# Reading a minibinder's interface with Endonuclease V

The target is Endonuclease V from an unclassified Candidatus Bathyarchaeota archaeon. The site spans its N-terminal tail, a proline-rich loop and several helices bearing hydrophobic and positively charged side chains.

Target sequence: MTTTLPIERLRNLQKNIATKTITEDFFERPLRRVAGADVAYSNSKAYAAIVITELPSFKVVEETVYVGRPPIPYIPGLLAFREGPLILKTLKNVRNRFQVLLINGHGIAHPLRCGLATYVGVLAGKPTVGVAGKLLIGRVLQQPKKPLEYTPIQFEGNVVGYCLKPRGRGKPIYVSPGHLVSLDGALDVAIASLGRYRMPEPLRLAHLAANQARRSDHRG

Starting minibinder, 93 residues: PQSLRAELEDRLEEAERAGASPREAAEQLVAVLERRIDAFSRDPVDSKQQPDDYVDATVAYIGLYRNAKKIDEGPKEQAYALMRDIIDDTFAD

Co-folded model of the target and the binder:
Amino acid sequence: MTTTLPIERLRNLQKNIATKTITEDFFERPLRRVAGADVAYSNSKAYAAIVITELPSFKVVEETVYVGRPPIPYIPGLLAFREGPLILKTLKNVRNRFQVLLINGHGIAHPLRCGLATYVGVLAGKPTVGVAGKLLIGRVLQQPKKPLEYTPIQFEGNVVGYCLKPRGRGKPIYVSPGHLVSLDGALDVAIASLGRYRMPEPLRLAHLAANQARRSDHRG
Amino acid sequence: PQSLRAELEDRLEEAERAGASPREAAEQLVAVLERRIDAFSRDPVDSKQQPDDYVDATVAYIGLYRNAKKIDEGPKEQAYALMRDIIDDTFAD
Repeated sequence: MTTTLPIERLRNLQKNIATKTITEDFFERPLRRVAGADVAYSNSKAYAAIVITELPSFKVVEETVYVGRPPIPYIPGLLAFREGPLILKTLKNVRNRFQVLLINGHGIAHPLRCGLATYVGVLAGKPTVGVAGKLLIGRVLQQPKKPLEYTPIQFEGNVVGYCLKPRGRGKPIYVSPGHLVSLDGALDVAIASLGRYRMPEPLRLAHLAANQARRSDHRG
Repeated sequence: PQSLRAELEDRLEEAERAGASPREAAEQLVAVLERRIDAFSRDPVDSKQQPDDYVDATVAYIGLYRNAKKIDEGPKEQAYALMRDIIDDTFAD
């Protein structure tokens, strides 16, 4: 047994999950409930939060937090193994239904087509969309300039997502299907979930919930 | 079929009772974990393998490799305790 993480084995698991991914819409319309997931960290602990919001009001329906330990340190391209298990455990405690889960991270816009949103979507059997603040792979040939303008992310001759300008002032966000959501569906869900902030409101609320849990645990 | 947690715990207890080295015990746990991971990888809709086992097996697998040096080079009693801790952490609620 080696003394190092089995990186190549983990990459092979991502490739296998990618073969199971479906990029077609398997959620009902109109969008009325969209969830967001994010993870915060302190003192070797991780605080995974899922928040379900109604659309278009962004009223919170449910907030769920799971506290655990990240299995792996942060390694570019392997975020799924760091946060995926935590989000999946959090999801088991979610009681209300939602149509799509937005995840802070990439979906198929990933070197092996298995970003965090794809990992969670395939293993939970749920529609997911990845929304990230930075491009991981591929090229955006033209930056979007006007609010809600979007341009394709191209990788290895295929469109894998969209670079999307939010409604207000803010840098573009990078949207890609996770699982059970099409390219167009991912864009639709992201746009429908944008409030006045850079990140979609369900994700912003999940971020706040994760940080609240972290601060409360830290104070004791 | 036996739960993943129960299979890992039984294998670890059996190895310790048999006087296996911590390295040998860890290799036996890895073999169980690889079997569960491979079953899901072939067919995730197989009625005998659940996605939860796949995720938990992956987490335990990472935990063993992350701690391989301590398991292999540490005191025998502490190495077995560490392997039990990895199992407990993997299946924590």

Every structure and binding outcome here is computed, not measured. Each variant is built from and compared with the reference, the best design so far. Substitutions are always in the binder.

## Helices 3 and 4

Q: Binder Y61, in helix 3, rests on target P6 and R9, while binder D89, in helix 4, grazes target R69. Does Y61E+D89Y leave predicted binding unchanged?

A: No, predicted binding drops sharply. E61 forms a salt bridge with target R9 and Y89 meets target R69, but binder A92 loses its hydrogen bond to target K89. A charge pair may be a poor replacement for aromatic packing, though either substitution could be responsible.

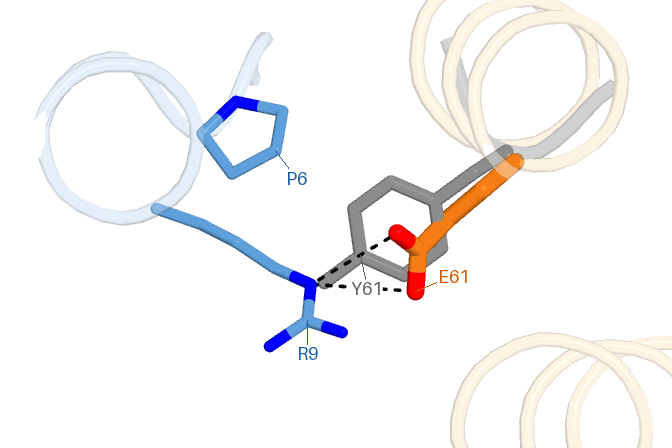
Y61E beside target P6 and R9, with the old side chain gray, the new one orange and target residues blue. These views use one predicted model apiece and draw its polar contacts as dashes; some don't hold up in repeat predictions, and the text doesn't count them.

Q: In helix 3, P51 brushes target L123, and R66 hydrogen-bonds to the backbone of target P70 and P71. What is the impact of P51Y+R66F?

A: Predicted binding strength decreases greatly. The variant cannot be placed reliably on the target, so there are no contacts to explain why.

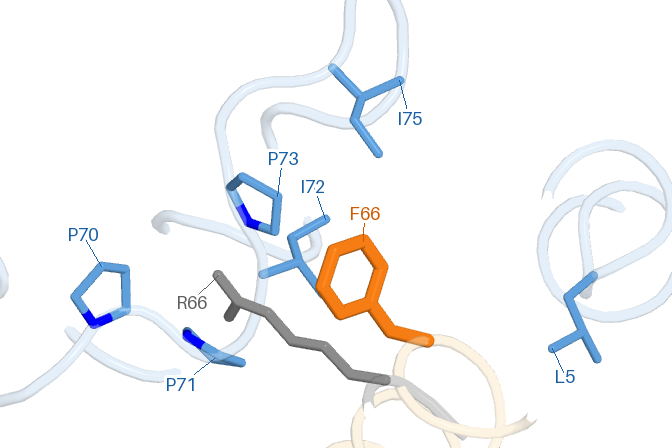
R66F near target P70, P71, I72 and P73.

Q: The backbone of T90, in helix 4, hydrogen-bonds to target K89. How does T90D affect the computed favourability of binding?

A: It goes down in the prediction. D90 bonds to target Y66 instead. Target K89 gains a salt bridge with binder D56 but also loses its bond to binder A92, suggesting that the original backbone bonds are worth keeping.

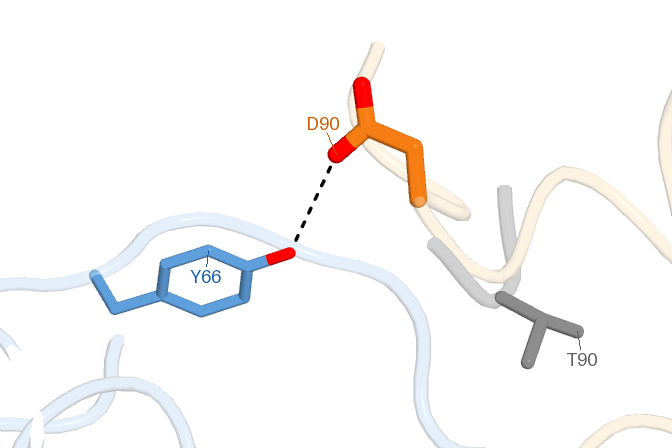
T90D near target Y66, with the old binder laid onto the new pose.

Q: Y65, in helix 3, lies against target M1 and P6. Does Y65Q leave predicted binding unchanged?

A: No, predicted binding falls steeply. Q65 keeps target P6 but loses M1, and contacts gained elsewhere do not compensate. The broad ring probably supports the target's tail better than a slim, polar amide.

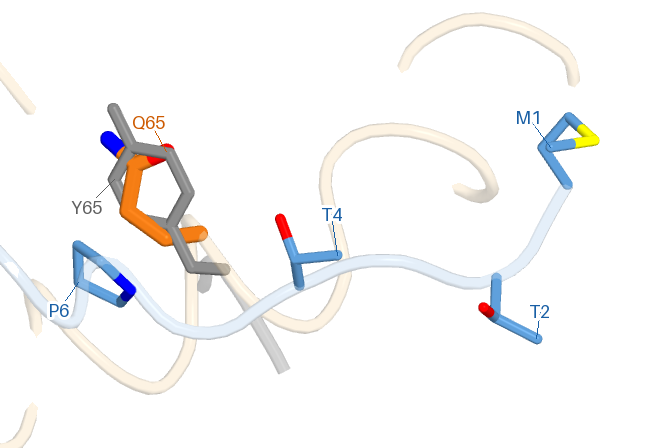
Y65Q beside target M1, T2, T4 and P6.

## The hydrophobic centre and its rim

Q: Y54, in helix 3, touches target I17 and L123. What impact does Y54F have?

A: Predicted binding strength increases greatly, and this variant becomes the reference. F54 keeps both contacts and adds target L13, while binder P51 settles against target L123. Removing the hydroxyl likely lets the ring fit this greasy patch without burying a polar group.

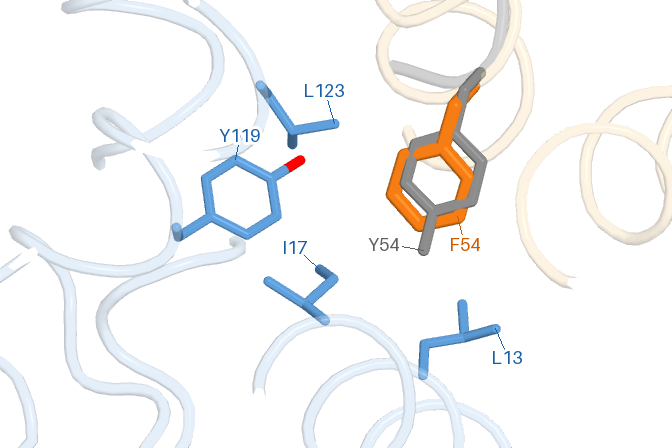
Y54F among target L13, I17, Y119 and L123.

Q: R23, in helix 2, skims target M1, and D52, in helix 3, forms a salt bridge with target K92. How is favourability affected by R23F+D52E?

A: Computed favourability is about the same, so the reference stays. E52 keeps the bridge, and binder F23, E27 and V30 gather on target M1. The extra contacts bring no clear net benefit.

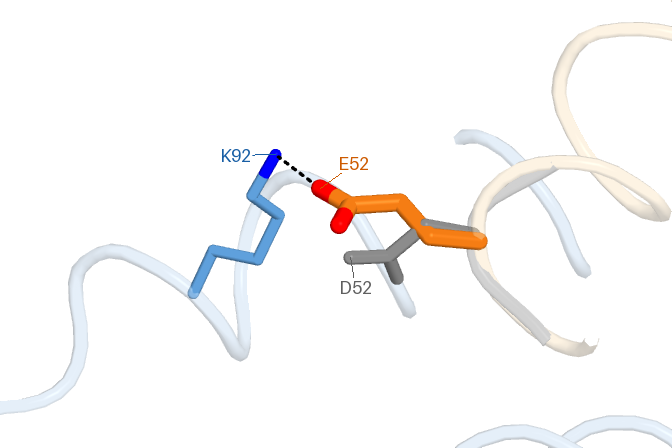
D52E beside target K92.

Q: The backbone of S41, in helix 2, hydrogen-bonds to target N16, while Q49, in helix 3, has no lasting target partner. Does S41V+Q49E leave predicted binding unchanged?

A: Yes, predicted binding is essentially unchanged, and neither substitution is kept. V41 adds packing against target N16 and retains the bond, which needs no serine hydroxyl. E49 still finds no partner.

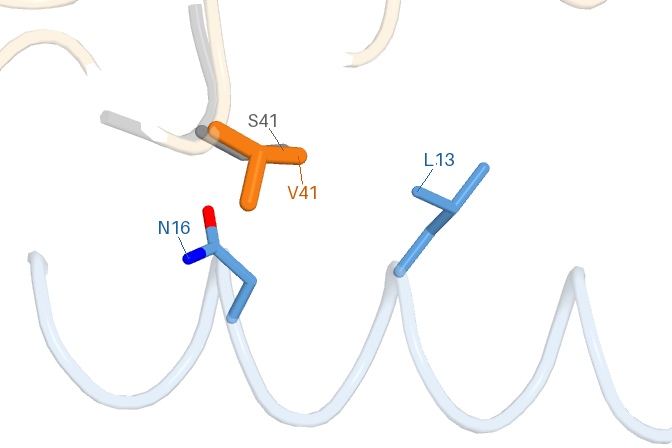
S41V near target L13 and N16.

Q: V55, in helix 3, nestles among target P85, L88 and L123. What is the impact of V55Y?

A: Predicted binding strength decreases sharply, and no dependable pose emerges. Tyrosine is probably too large for the space valine fills.

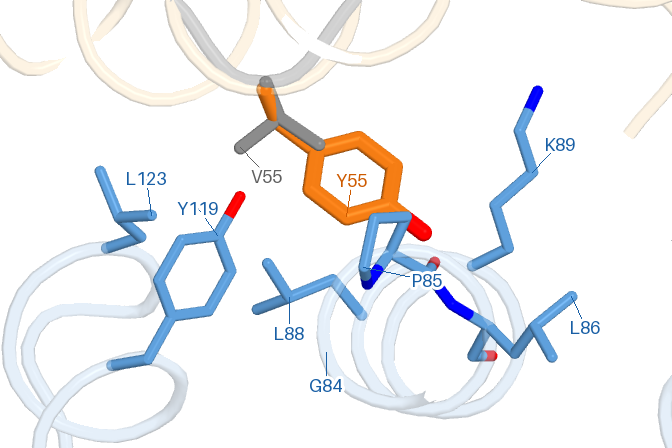
V55Y laid onto the earlier design's pose, near target P85, L88, Y119 and L123.

Q: With binder S41 bonded to target N16 and binder V55 in that same hollow, how does S41W+V55M affect favourability?

A: Computed favourability goes down. W41 spreads over target N16, I17 and K20 without the backbone bond, and M55 trades target L123 for K89. Crowding at binder position 55 would fit the tyrosine result, but the tryptophan may contribute.

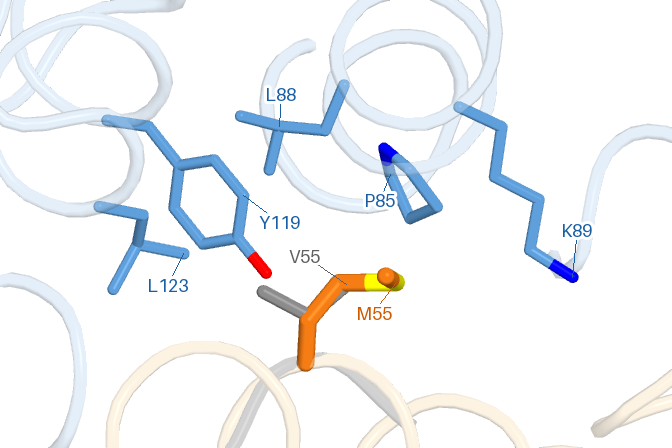
V55M among target P85, L88, K89 and L123.

## Around helix 4

Q: Binder F91 makes only glancing contact with target K89. Does F91E leave predicted binding unchanged?

A: No, predicted binding goes down. E91 remains marginal, and although binder D56 gains a bridge to target K89, binder T90 and A92 lose their backbone bonds to the target. The phenylalanine may hold this end of the binder in position.

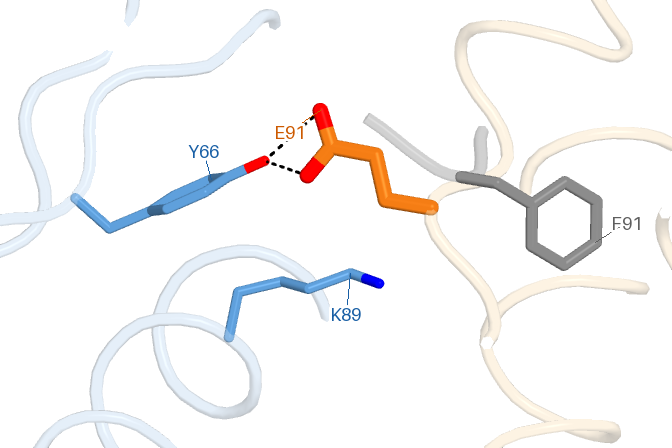
F91E near target Y66 and K89.

Q: Binder M83, also in helix 4, has no consistent target contact. What impact does M83L have?

A: Predicted binding strength is about the same, and the reference stays. L83 also sits off the interface, which likely explains the tolerance.

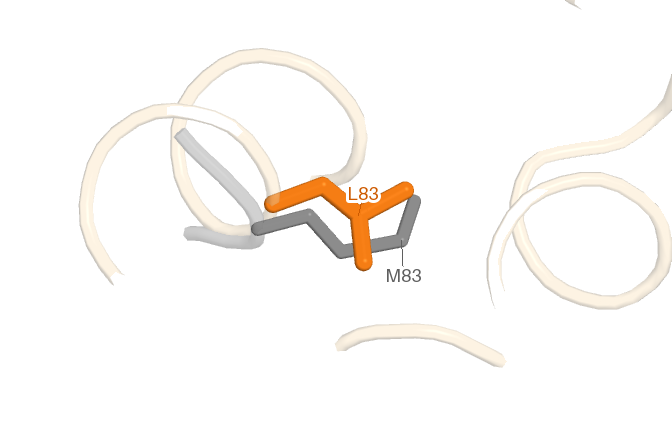
M83L, with no target residue close enough to draw.

## The ends of helix 3 and neighbouring helix 2

Q: At opposite ends of helix 3, P51 rests on target L123 and D72 has no regular target partner. How does P51R+D72F affect favourability?

A: Computed favourability goes up, and both join Y54F in the reference. R51 lies against target L123 and hydrogen-bonds to its backbone, while F72 covers target M1 and T3. Binder helix 2 also gains contacts with target M1, although the bridge to target K92 is lost. Anchoring either end of helix 3 could explain the gain.

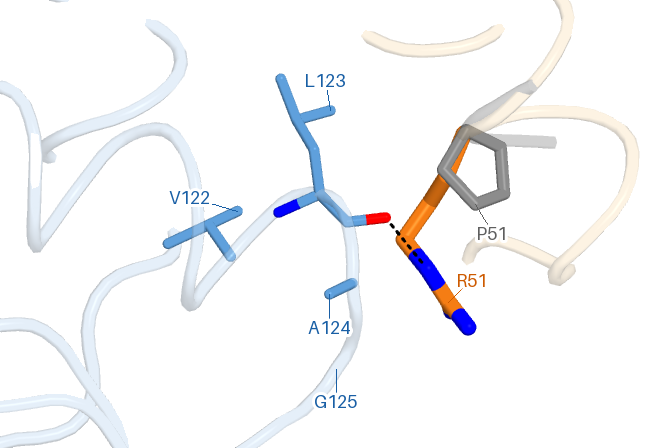
P51R beside target V122, L123, A124 and G125.

Q: Binder S41 now leans against target N16. Does S41V alone leave predicted binding unchanged?

A: Yes, predicted binding holds about level, and serine stays. V41 touches the same residue, so either small side chain seems adequate.

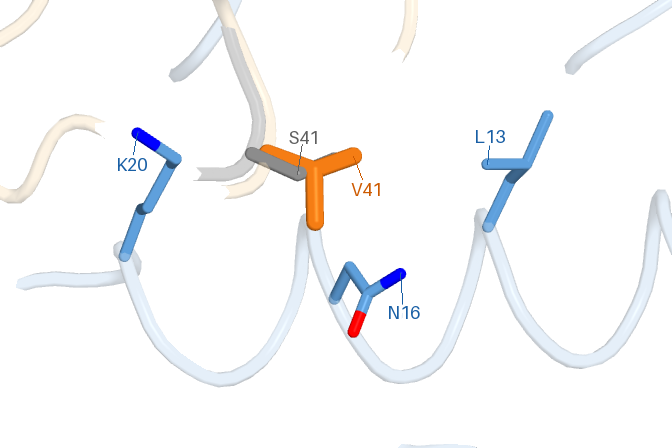
S41V near target L13, N16 and K20.

Q: Binder Q49 still makes no persistent target contact. What is the impact of Q49E alone?

A: Predicted binding strength is essentially unaffected, and glutamine stays. E49 engages nothing on the target either, which probably makes its charge unimportant.

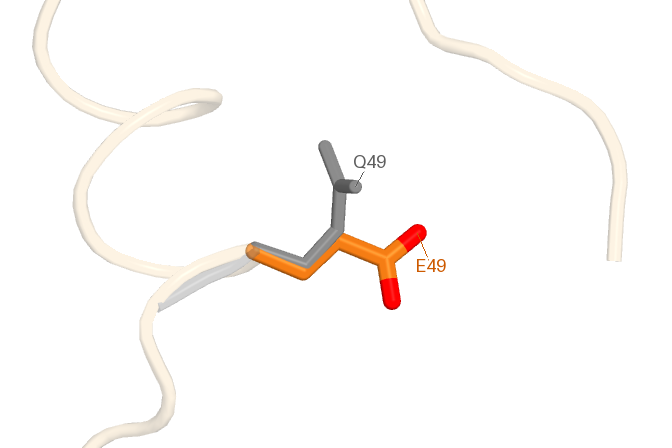
Q49E, with no target residue near enough to show.

Q: D38, in helix 2, pairs with target R9, and binder R51 holds target L123 through packing and a hydrogen bond. How is favourability affected by D38E+R51F?

A: Computed favourability goes down. E38 keeps the salt bridge, and F51 touches target V122 and L123 but cannot donate arginine's hydrogen bond. Binder D43 and D46 also release target K20. Either loss might matter, and the substitutions cannot be separated here.

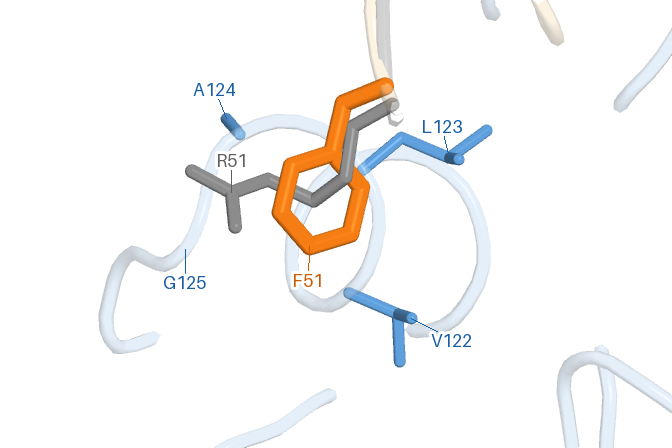
R51F beside target V122, L123, A124 and G125.

Q: V30, in helix 2, touches target M1. Does V30L leave predicted binding unchanged?

A: Yes, predicted binding is much the same, and valine stays. L30 keeps that contact, perhaps because the target's tail can accommodate an extra carbon.

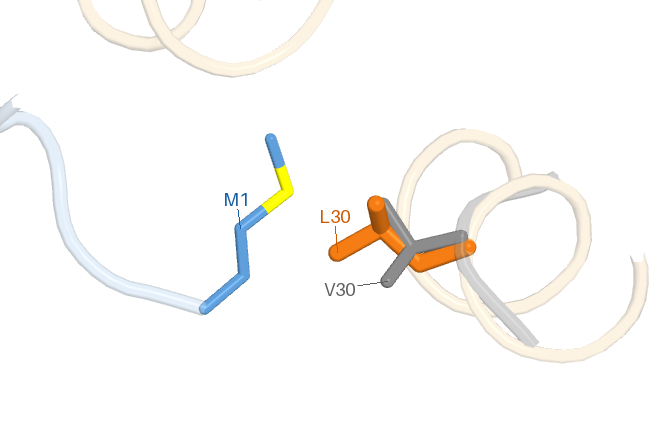
V30L beside target M1.

## The central patch and the proline-rich loop

Q: Binder F54 sits against target L13, I17 and L123, while binder F91 grazes target K89. What impact does F54I+F91R have?

A: Predicted binding strength decreases. I54 loses target I17, R91 finds no stable partner, and binder A92 loses its bond to target K89. Isoleucine probably lacks the ring's reach, but the F91E result suggests that replacing F91 could also be costly.

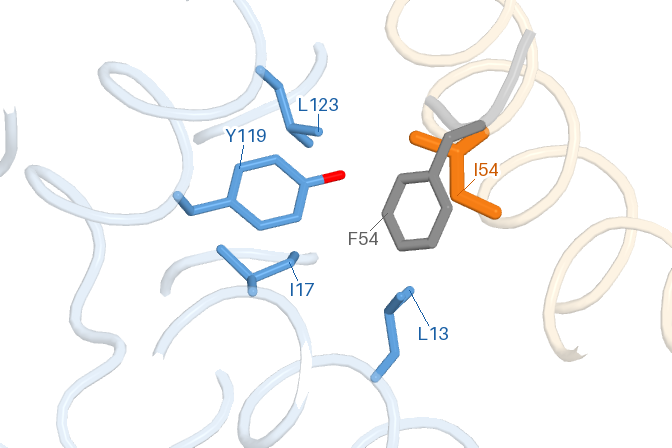
F54I among target L13, I17, Y119 and L123.

Q: Binder R66 lies along target L5, P71 and P73, bonding to the backbone of P71. How does R66Q affect favourability?

A: Computed favourability hardly moves, and arginine stays. Q66 retains only target L5, so the contacts with the proline-rich loop appear dispensable at this position.

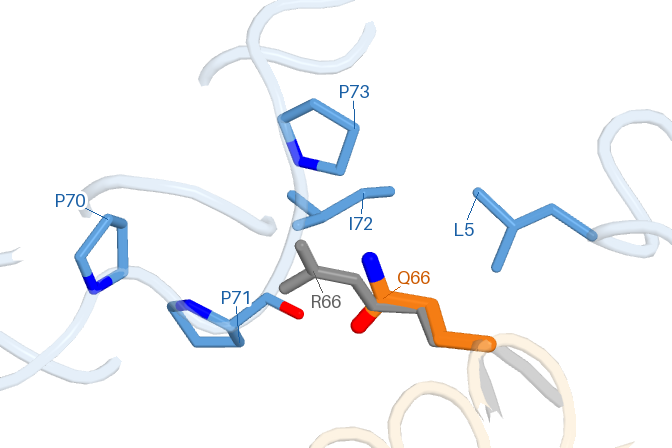
R66Q near target L5, P71 and P73.

## What this target wants

The best design carries Y54F+P51R+D72F and is predicted to bind far better than the start, with a confidently modelled interface.

Final sequence: PQSLRAELEDRLEEAERAGASPREAAEQLVAVLERRIDAFSRDPVDSKQQRDDFVDATVAYIGLYRNAKKIFEGPKEQAYALMRDIIDDTFAD

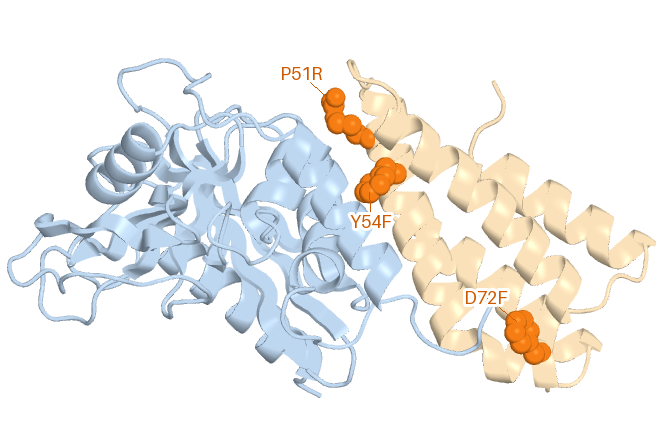
The final complex, with the target pale blue, the binder pale orange and side chains that differ from the start as orange spheres.

The predictions favour an interface carried by binder helix 3: phenylalanine at 54 against target L13, I17 and L123, compact valine at 55, and tyrosine at 65 on the target's tail. As a pair, they also favour binder R51, which reaches the target's backbone, and binder F72, which covers target M1 and T3. Binder T90 and F91 appear to support the backbone bonds to target K89, and binder Y61 looks worth keeping, though it is never changed alone.

The predictions argue against a hydroxyl on the ring at binder position 54, bulk at 55, glutamine at 65 and acids at 90 or 91. Modest changes at binder positions 30, 41, 49, 66 and 83 make little predicted difference.